# Mutating an antibody against a cyanobacterial protein

The target is a putative restriction endonuclease domain-containing protein from Cyanobacteriota.

Target sequence: MGNTYTTGFPQHINMSFFLRLPWPEGEPHAYCSHESAEYLADLLGKRAAIRQAKPITLPNDSEPEPDIAIVQRLGREYREHHPYPENIFWLIEYANSSLEKDLERKSKIYAEAGILEYWVVNLKKLHLVVFREILDGEYATKLTLTAGTIQPLAFPDISIAVEQIINS

Starting antibody Fv, with heavy and light chains each numbered sequentially: VH: EVQLVESGGGLVQPGGSLRLSCAASGFTADNSIAHWVRQAPGKGLEWVASIVLSSGTTYYADSVKGRFTISADTSKNTAYLQMNSLRAEDTAVYYCARESFSDSGPVFLGFDYWGQGTLVTVSS VL: DIQMTQSPSSLSASVGDRVTITCRASQSINNYLAWYQQKPGKAPKLLIYSASTLQSGVPSRFSGSRSGTDFTLTISSLQPEDFATYYCQQNYLGYTWYTFGQGTKVEIK

Structure prediction before any mutation:
Amino acid sequence: MGNTYTTGFPQHINMSFFLRLPWPEGEPHAYCSHESAEYLADLLGKRAAIRQAKPITLPNDSEPEPDIAIVQRLGREYREHHPYPENIFWLIEYANSSLEKDLERKSKIYAEAGILEYWVVNLKKLHLVVFREILDGEYATKLTLTAGTIQPLAFPDISIAVEQIINS
Amino acid sequence: EVQLVESGGGLVQPGGSLRLSCAASGFTADNSIAHWVRQAPGKGLEWVASIVLSSGTTYYADSVKGRFTISADTSKNTAYLQMNSLRAEDTAVYYCARESFSDSGPVFLGFDYWGQGTLVTVSS
Amino acid sequence: DIQMTQSPSSLSASVGDRVTITCRASQSINNYLAWYQQKPGKAPKLLIYSASTLQSGVPSRFSGSRSGTDFTLTISSLQPEDFATYYCQQNYLGYTWYTFGQGTKVEIK
């Protein structure tokens, strides 16, 4: 007797599962993203809110889910809407080298949306790419870091150890 | 009370150099940003350069990049602006200013302390 | 590059008048906008930060507001000491770090 059950999820739920979530790349991705979020939460305290794999709302109403979004601490207001670009201090995405080209395309989407700072961690090359300074809808500054510290634009008094972000 | 006093202004020929100083007193925290802002005669305010005193991070206006260098000596509570390759359009009153940090958000709350300015004239 | 456009460039007013000065940002800057007052021969003085928060010691007749990318400084009842030039400044992260408007001169009528 064959299997007579259908294992379908409601189409609404399946569409969210398929279309919106960047899939984790495995345990190194999940571990590094989580450890980075804890590290940043300790550094920033109440000066910002840290959102992990949660939606943001872009001007075209798309709702990507970056691995980490550092945003204004607006508390219960986020029950009414996702963060808009003006609520976002910066975004962090984790990738291996096979995703680097796609993340460069994503940088244009974020720059056009007015997100001032965007970080890409390459887990295979163990480097941090930092995009800044929007000019004509593109980031005009790109830094590649493997060690040392960096200060986010919104918190230039906070020194973030690059190794804590790339090699947790 | 916080006081900022600029010095080092004067008359210089085009292509010359000057070093401005901004001595702070009554300001004991290194959790601020030091700024230079200039104002050409009869004109508005123009931001020039900034240094985050805790990290040493520096920022420059495009009009001065490569020619001006901001620095600080926190042991002397003094910020500096090294101005090289001066041009006639650099003629202005140069103010130093400070921006205090916020405990509850991003740091940028406006320039809450200002010096009285020092005049730099670049003329043949 | 974020441009800050102030209007008017100057105005004449009498003591007691309500005065409104507008500053428009070329892009969204959230509420990261400050207002400064400058009297002739003096350094600027911070009046308002975060678009609407009064700096300590600033009289309550000064107020700031935001509507999208339009920012307004209002003096509810102009006093003799308020004749000055007023500047807005964006300090929103990561563009050309700080941009001032061109100024608005408030003169006695």

All structures and binding effects here are computed, so experiments might show something different.

## CDR-L1 and the CDR3 loops

If the starting sequence acquires light p.Asn30Leu, which way does binding move? Upward, the model predicts. In CDR-L1, light Asn30 rests against target Glu86, whereas leucine also reaches target Pro85 and Gly114. Light Tyr92 gains a hydrogen bond to the target's Gly114 backbone and contact with its Ile134. A nonpolar side chain seems to fit this patch better, and the variant becomes the parent sequence.

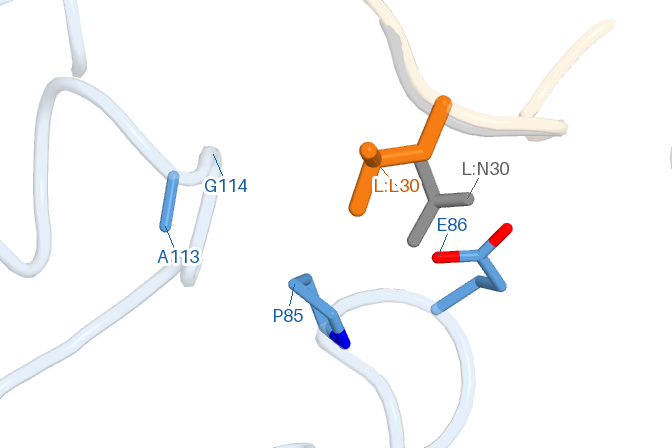
Light p.Asn30Leu near target Pro85, Glu86 and Gly114, with the old side chain overlaid in gray, the new one orange and target residues blue. Throughout, dashed lines are the polar contacts of just the one model drawn; the text counts only contacts that most of the models share.

Is heavy p.Gly105Asp with light p.Leu30His an improvement over the parent sequence? No, it is a large predicted setback. In the parent, the heavy Gly105 backbone in CDR-H3 hydrogen-bonds to target Arg47, and light Leu30 covers the patch around target Pro85. The variant cannot be placed reliably on the target. Losing glycine's flexibility or leucine's packing could be responsible.

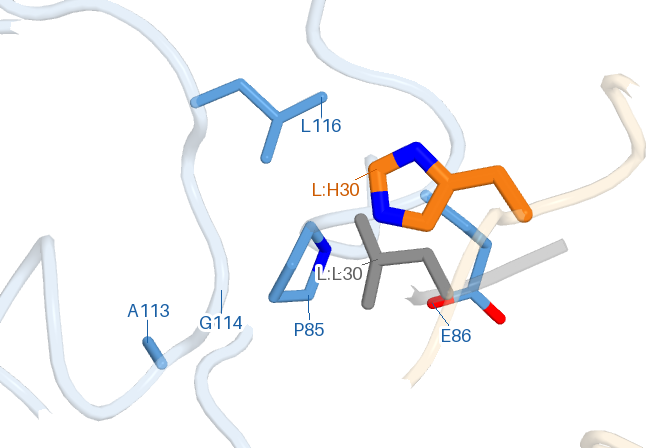
Light p.Leu30His near target Pro85, Glu86 and Gly114.

Do heavy p.Ser104Pro and light p.Tyr32Lys leave binding intact? No, they impair predicted binding. Heavy residue 104 only grazes target Lys46 and Arg47 in either form. Light Tyr32 lies against target Leu116, while lysine merely brushes target Glu86, and light Gln27 loses contact with target Leu135. The missing aromatic packing is a plausible cause, though proline may also constrain CDR-H3.

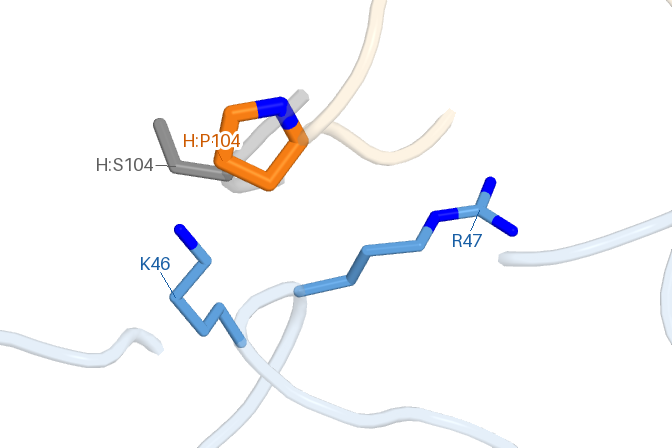
Heavy p.Ser104Pro beside target Lys46 and Arg47.

Suppose the parent sequence acquires light p.Tyr92Val: where does binding go? Probably nowhere, as the prediction stays about flat. In CDR-L3, valine keeps contact with target Leu116 but gives up target Ile134 and the hydrogen bond to target Gly114. Heavy Phe108 gains contact with target Pro156, which may compensate. The hydrogen bond appears dispensable, but the mutation is not carried forward.

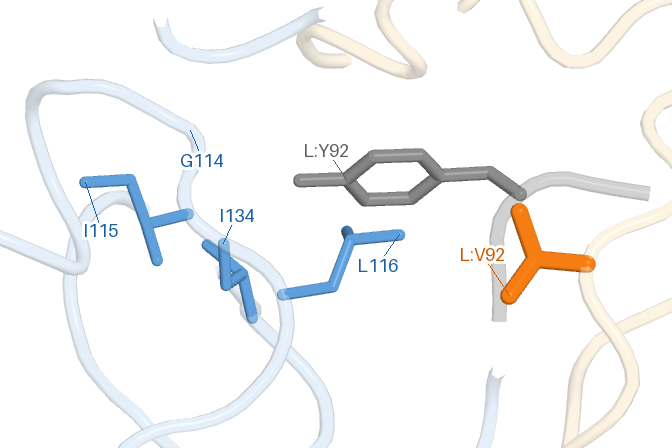
Light p.Tyr92Val with target Gly114, Leu116 and Ile134.

Does light p.Tyr32Gly improve on the parent sequence? No, computed binding is weaker. Glycine makes no lasting target contact where the ring met target Leu116. Light Leu93 picks up contact with that leucine, but light Tyr92 loses target Ile134. This step isolates light position 32 and suggests that its ring both covers a hydrophobic residue and supports the neighboring loop.

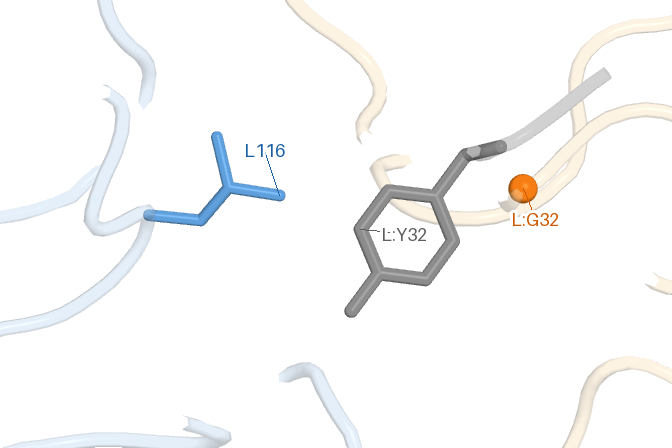
Light p.Tyr32Gly beside target Leu116.

Does binding hold up under heavy p.Asp103Asn and light p.Leu30Asp? No, it is predicted to suffer badly. In the parent, heavy Asp103 only skims target Lys46 and Arg47, while light Leu30 sits against target Pro85, Glu86 and Gly114. The variant has no trustworthy binding arrangement. Repulsion between light Asp30 and target Glu86 is plausible, but the mutations are not tested separately.

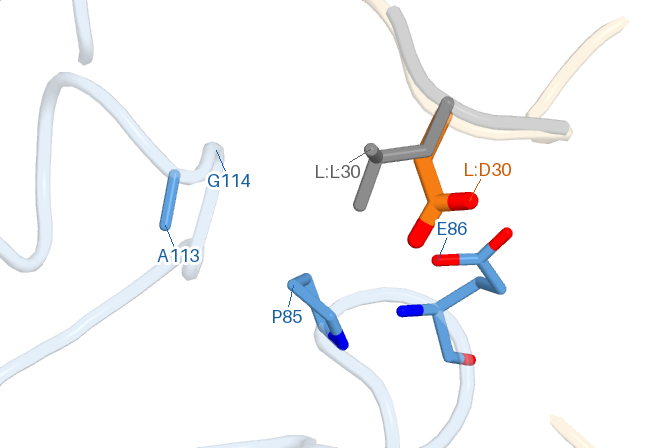
Light p.Leu30Asp overlaid on the parent's pose, near target Pro85, Glu86 and Gly114.

## CDR-L3 and the middle of CDR-H3

With light p.Tyr92Phe and light p.Tyr95Pro, which direction does binding take? Sharply upward, by prediction. Light Phe92 lacks the hydrogen bond to target Gly114 but packs against it, as well as target Leu116 and Ile134. Light residue 95 shifts from target Leu153 to target Glu133 and Leu135. Light Trp97 now meets target Leu153, and heavy Phe108 meets target Pro156. Proline may hold CDR-L3 in a favorable shape, although neither mutation can take sole credit. Both join the parent sequence.

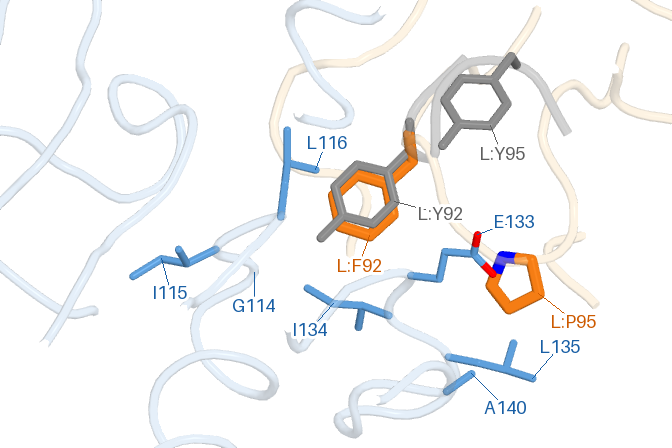
Light p.Tyr92Phe and p.Tyr95Pro among target Gly114, Leu116, Glu133, Ile134 and Leu135.

Is heavy p.Ser104Phe with light p.Gly94Ala better than the parent sequence? No, modelled binding declines. Both original residues make only glancing contacts, whereas heavy Phe104 settles against target Lys46 and light Ala94 against target Glu133. These closer contacts do not explain the decline.

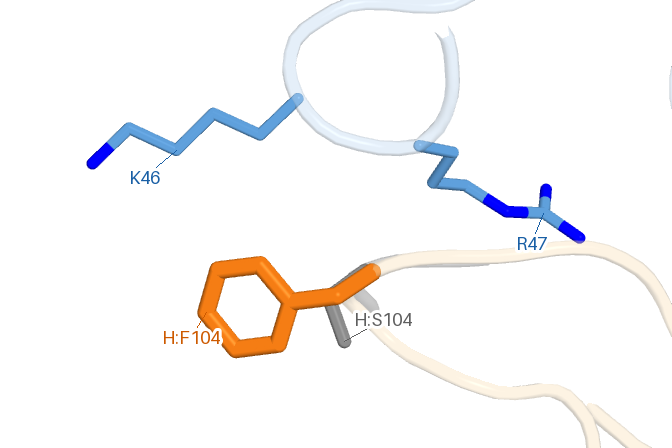
Heavy p.Ser104Phe beside target Lys46 and Arg47.

Does light p.Leu93Asp leave binding intact? No, the predicted damage is severe. Light Leu93 lies against target Leu116 and Leu153, and with aspartate the model finds no dependable placement. A carboxylate probably pays heavily for shedding water beside these nonpolar side chains.

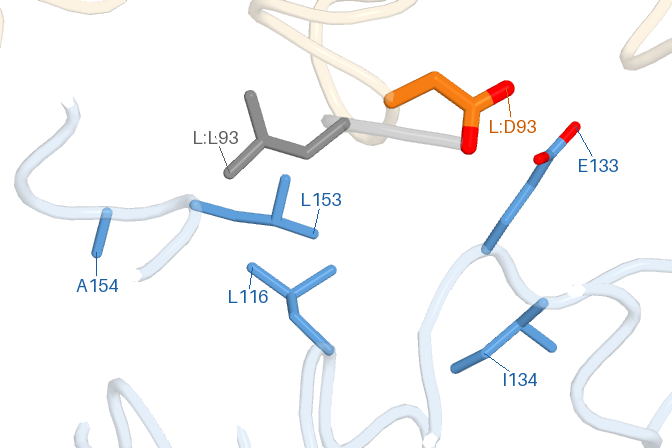
Light p.Leu93Asp near target Leu116, Glu133 and Leu153.

If heavy p.Pro106Phe and heavy p.Phe108Leu enter the parent sequence, how does binding move? Steeply downward, the model suggests. Heavy Pro106 nestles against target Phe89, Ala154 and Phe155, and heavy Phe108 against target Leu153, Ala154 and Pro156. How the variant would sit is uncertain. A bulky ring may not fit proline's niche, and leucine may cover less surface than phenylalanine.

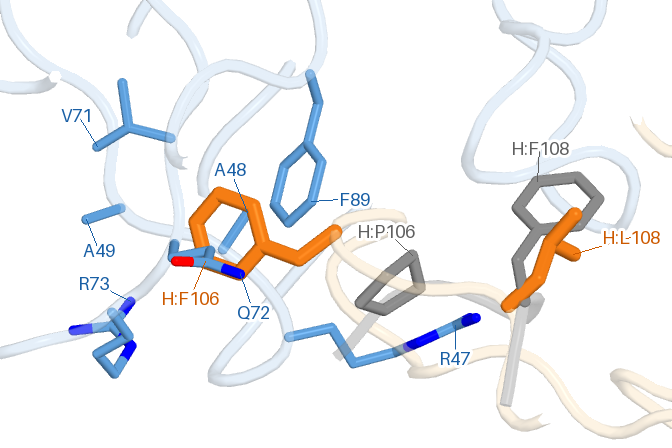
Heavy p.Pro106Phe and p.Phe108Leu overlaid on the parent's pose, with target Arg47, Val71 and Phe89.

## Around target Ile134 and Arg47

Is the light p.Gln27Tyr variant an improvement? No, it is expected to bind far more weakly. Light Gln27 in CDR-L1 hydrogen-bonds to the target backbone at Ile134 and Asp136, while tyrosine only grazes that isoleucine. Light Leu30, Phe92 and Pro95 also lose target Gly114, Ile134 and Leu135, respectively. The amide seems to anchor the light chain in a way tyrosine cannot.

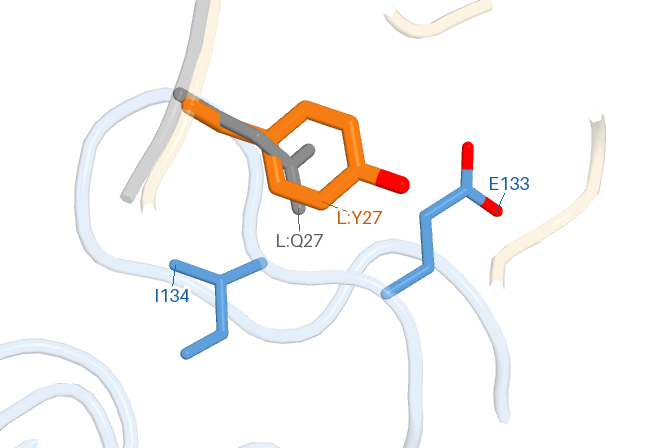
Light p.Gln27Tyr near target Glu133 and Ile134, with the parent overlaid on the new pose.

Is binding preserved with heavy p.Gly105Val and light p.Pro95Glu? No, it falls greatly in the prediction. Heavy Val105 loses glycine's backbone hydrogen bond to target Arg47, and heavy Pro106 and Phe108 lose target Ala154 and Pro156, respectively. Light Glu95 only skims target Glu133 to Leu135, where proline made firmer contact. Valine may distort CDR-H3, and glutamate may be repelled by target Glu133.

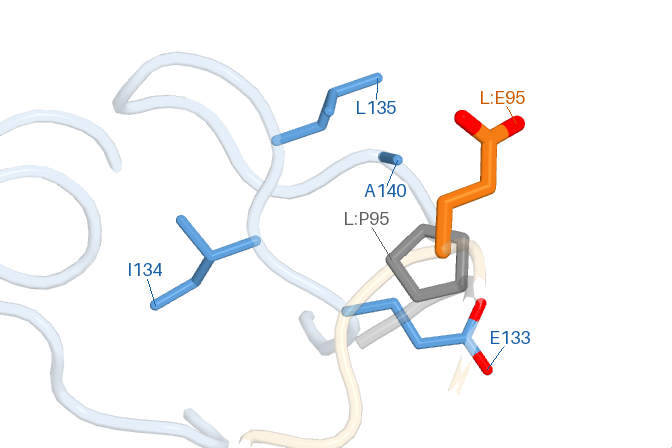
Light p.Pro95Glu beside target Glu133, Ile134 and Leu135.

Where would heavy p.Asp103Tyr and heavy p.Gly105Arg send binding? Far downward, as computed. In the parent, heavy Asp103 hardly reaches target Arg47, while heavy Gly105 bonds to it through the backbone. No reliable complex emerges for the variant. Every step replacing this glycine fares very poorly, suggesting a need for its small size or flexibility, though each includes a second mutation.

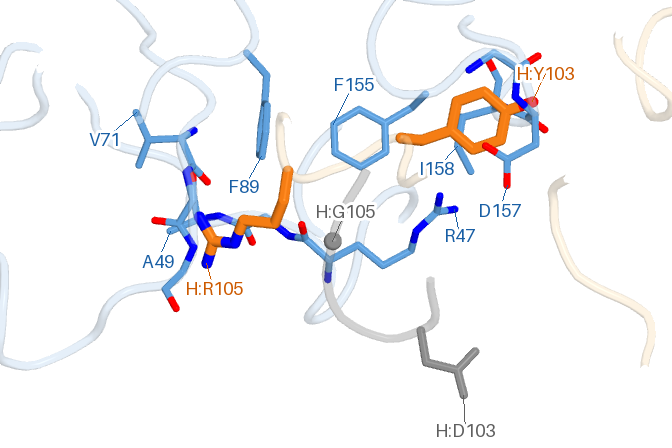
Heavy p.Asp103Tyr and p.Gly105Arg overlaid on the parent's pose, near target Arg47, Phe89 and Asp157.

Does light p.Phe92Ile improve on the parent sequence? No, predicted binding drops. Isoleucine retains target Leu116 but loses target Gly114 and Ile134. Heavy Phe108, light Pro95 and light Trp97 also lose target Pro156, Glu133 and Leu153, respectively. Phenylalanine's reach seems useful here, but since valine earlier matched tyrosine, a ring's value may depend on its exact chemistry and the surrounding loop.

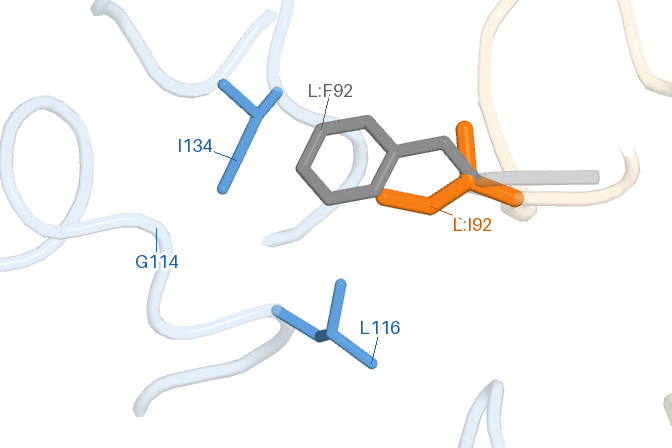
Light p.Phe92Ile with target Gly114, Leu116 and Ile134.

## CDR-H2 and the CDR3 loops

Do heavy p.Ser55Thr and heavy p.Phe101Leu leave binding intact? Yes, and they are predicted to improve it. In CDR-H2, heavy Ser55 scarcely meets target Pro156, whereas threonine rests against target Asp157. Heavy Leu101 keeps phenylalanine's contact with that aspartate, while heavy Phe108 loses target Leu153 and Pro156. Threonine's added methyl may help, but the contacts are mixed and neither mutation is isolated. Both join the parent sequence.

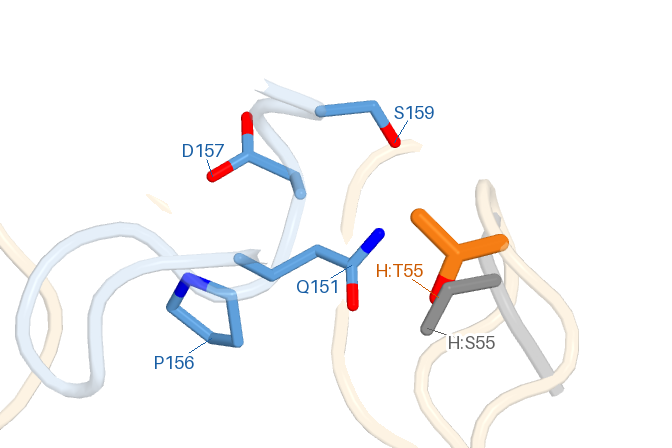
Heavy p.Ser55Thr near target Gln151, Pro156 and Asp157.

If the parent sequence takes on heavy p.Asp103Tyr and light p.Gly94Leu, which way does binding go? Strongly downward, in the model. Heavy residue 103 stays marginal beside target Arg47, and light Leu94 loses glycine's faint contact with target Leu153. Elsewhere, heavy Pro106 loses target Phe155, and light Arg66 loses its salt bridge to target Glu86. The added bulk may shift the loops, and both mutations are discarded.

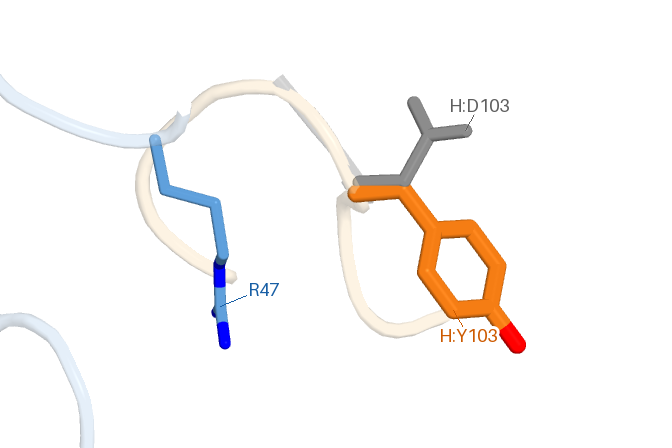
Heavy p.Asp103Tyr beside target Arg47.

## The whole interface

The best design carries light p.Asn30Leu, p.Tyr92Phe and p.Tyr95Pro with heavy p.Ser55Thr and p.Phe101Leu. It is predicted to bind far better than the start, with a confidently modelled interface.

Its sequence: VH: EVQLVESGGGLVQPGGSLRLSCAASGFTADNSIAHWVRQAPGKGLEWVASIVLSTGTTYYADSVKGRFTISADTSKNTAYLQMNSLRAEDTAVYYCARESLSDSGPVFLGFDYWGQGTLVTVSS VL: DIQMTQSPSSLSASVGDRVTITCRASQSILNYLAWYQQKPGKAPKLLIYSASTLQSGVPSRFSGSRSGTDFTLTISSLQPEDFATYYCQQNFLGPTWYTFGQGTKVEIK

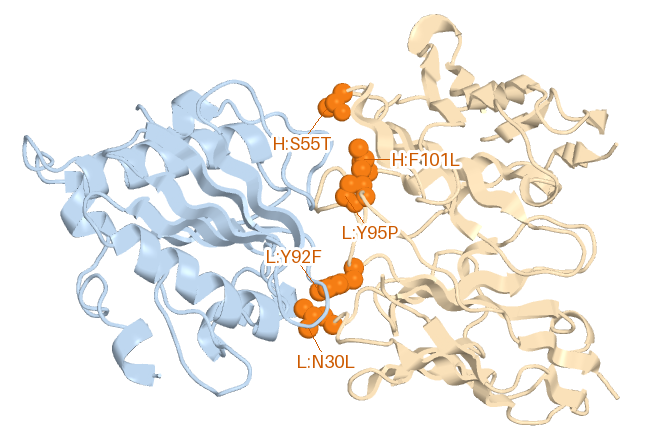
The final complex, with the target pale blue, the antibody pale orange and side chains that differ from the start as orange spheres.

What does this target want from a binder? On the light chain, the predictions favor nonpolar and aromatic packing: Leu30 by target Pro85 and Gly114, with Tyr32 and Phe92 over target Leu116. They also favor light Leu93 and Pro95, whose partners vary between models and end as target Glu133 for the leucine and target Leu153 and Pro156 for the proline. Polar anchoring comes from light Gln27, bonded to the target backbone at Ile134 and Asp136. Light Arg66 and Thr96, neither of them mutated, pair with target Glu86 and Glu133.

On the heavy chain, the favored design offers the backbones of Ser102 and Gly105 to target Arg47. Its hydrophobic Pro106, Val107 and Phe108 gather around target Ala154, while heavy Thr55 and Leu101, favored as a pair, meet target Asp157.

The predictions argue against aspartate at light 93 and against replacing light Gln27 with tyrosine, Tyr32 with glycine or Phe92 with isoleucine. Less certainly, because the evidence comes from paired mutations, they discourage polar side chains at light 30, glutamate at light 95, and added bulk at light Gly94 or heavy positions 103 to 106.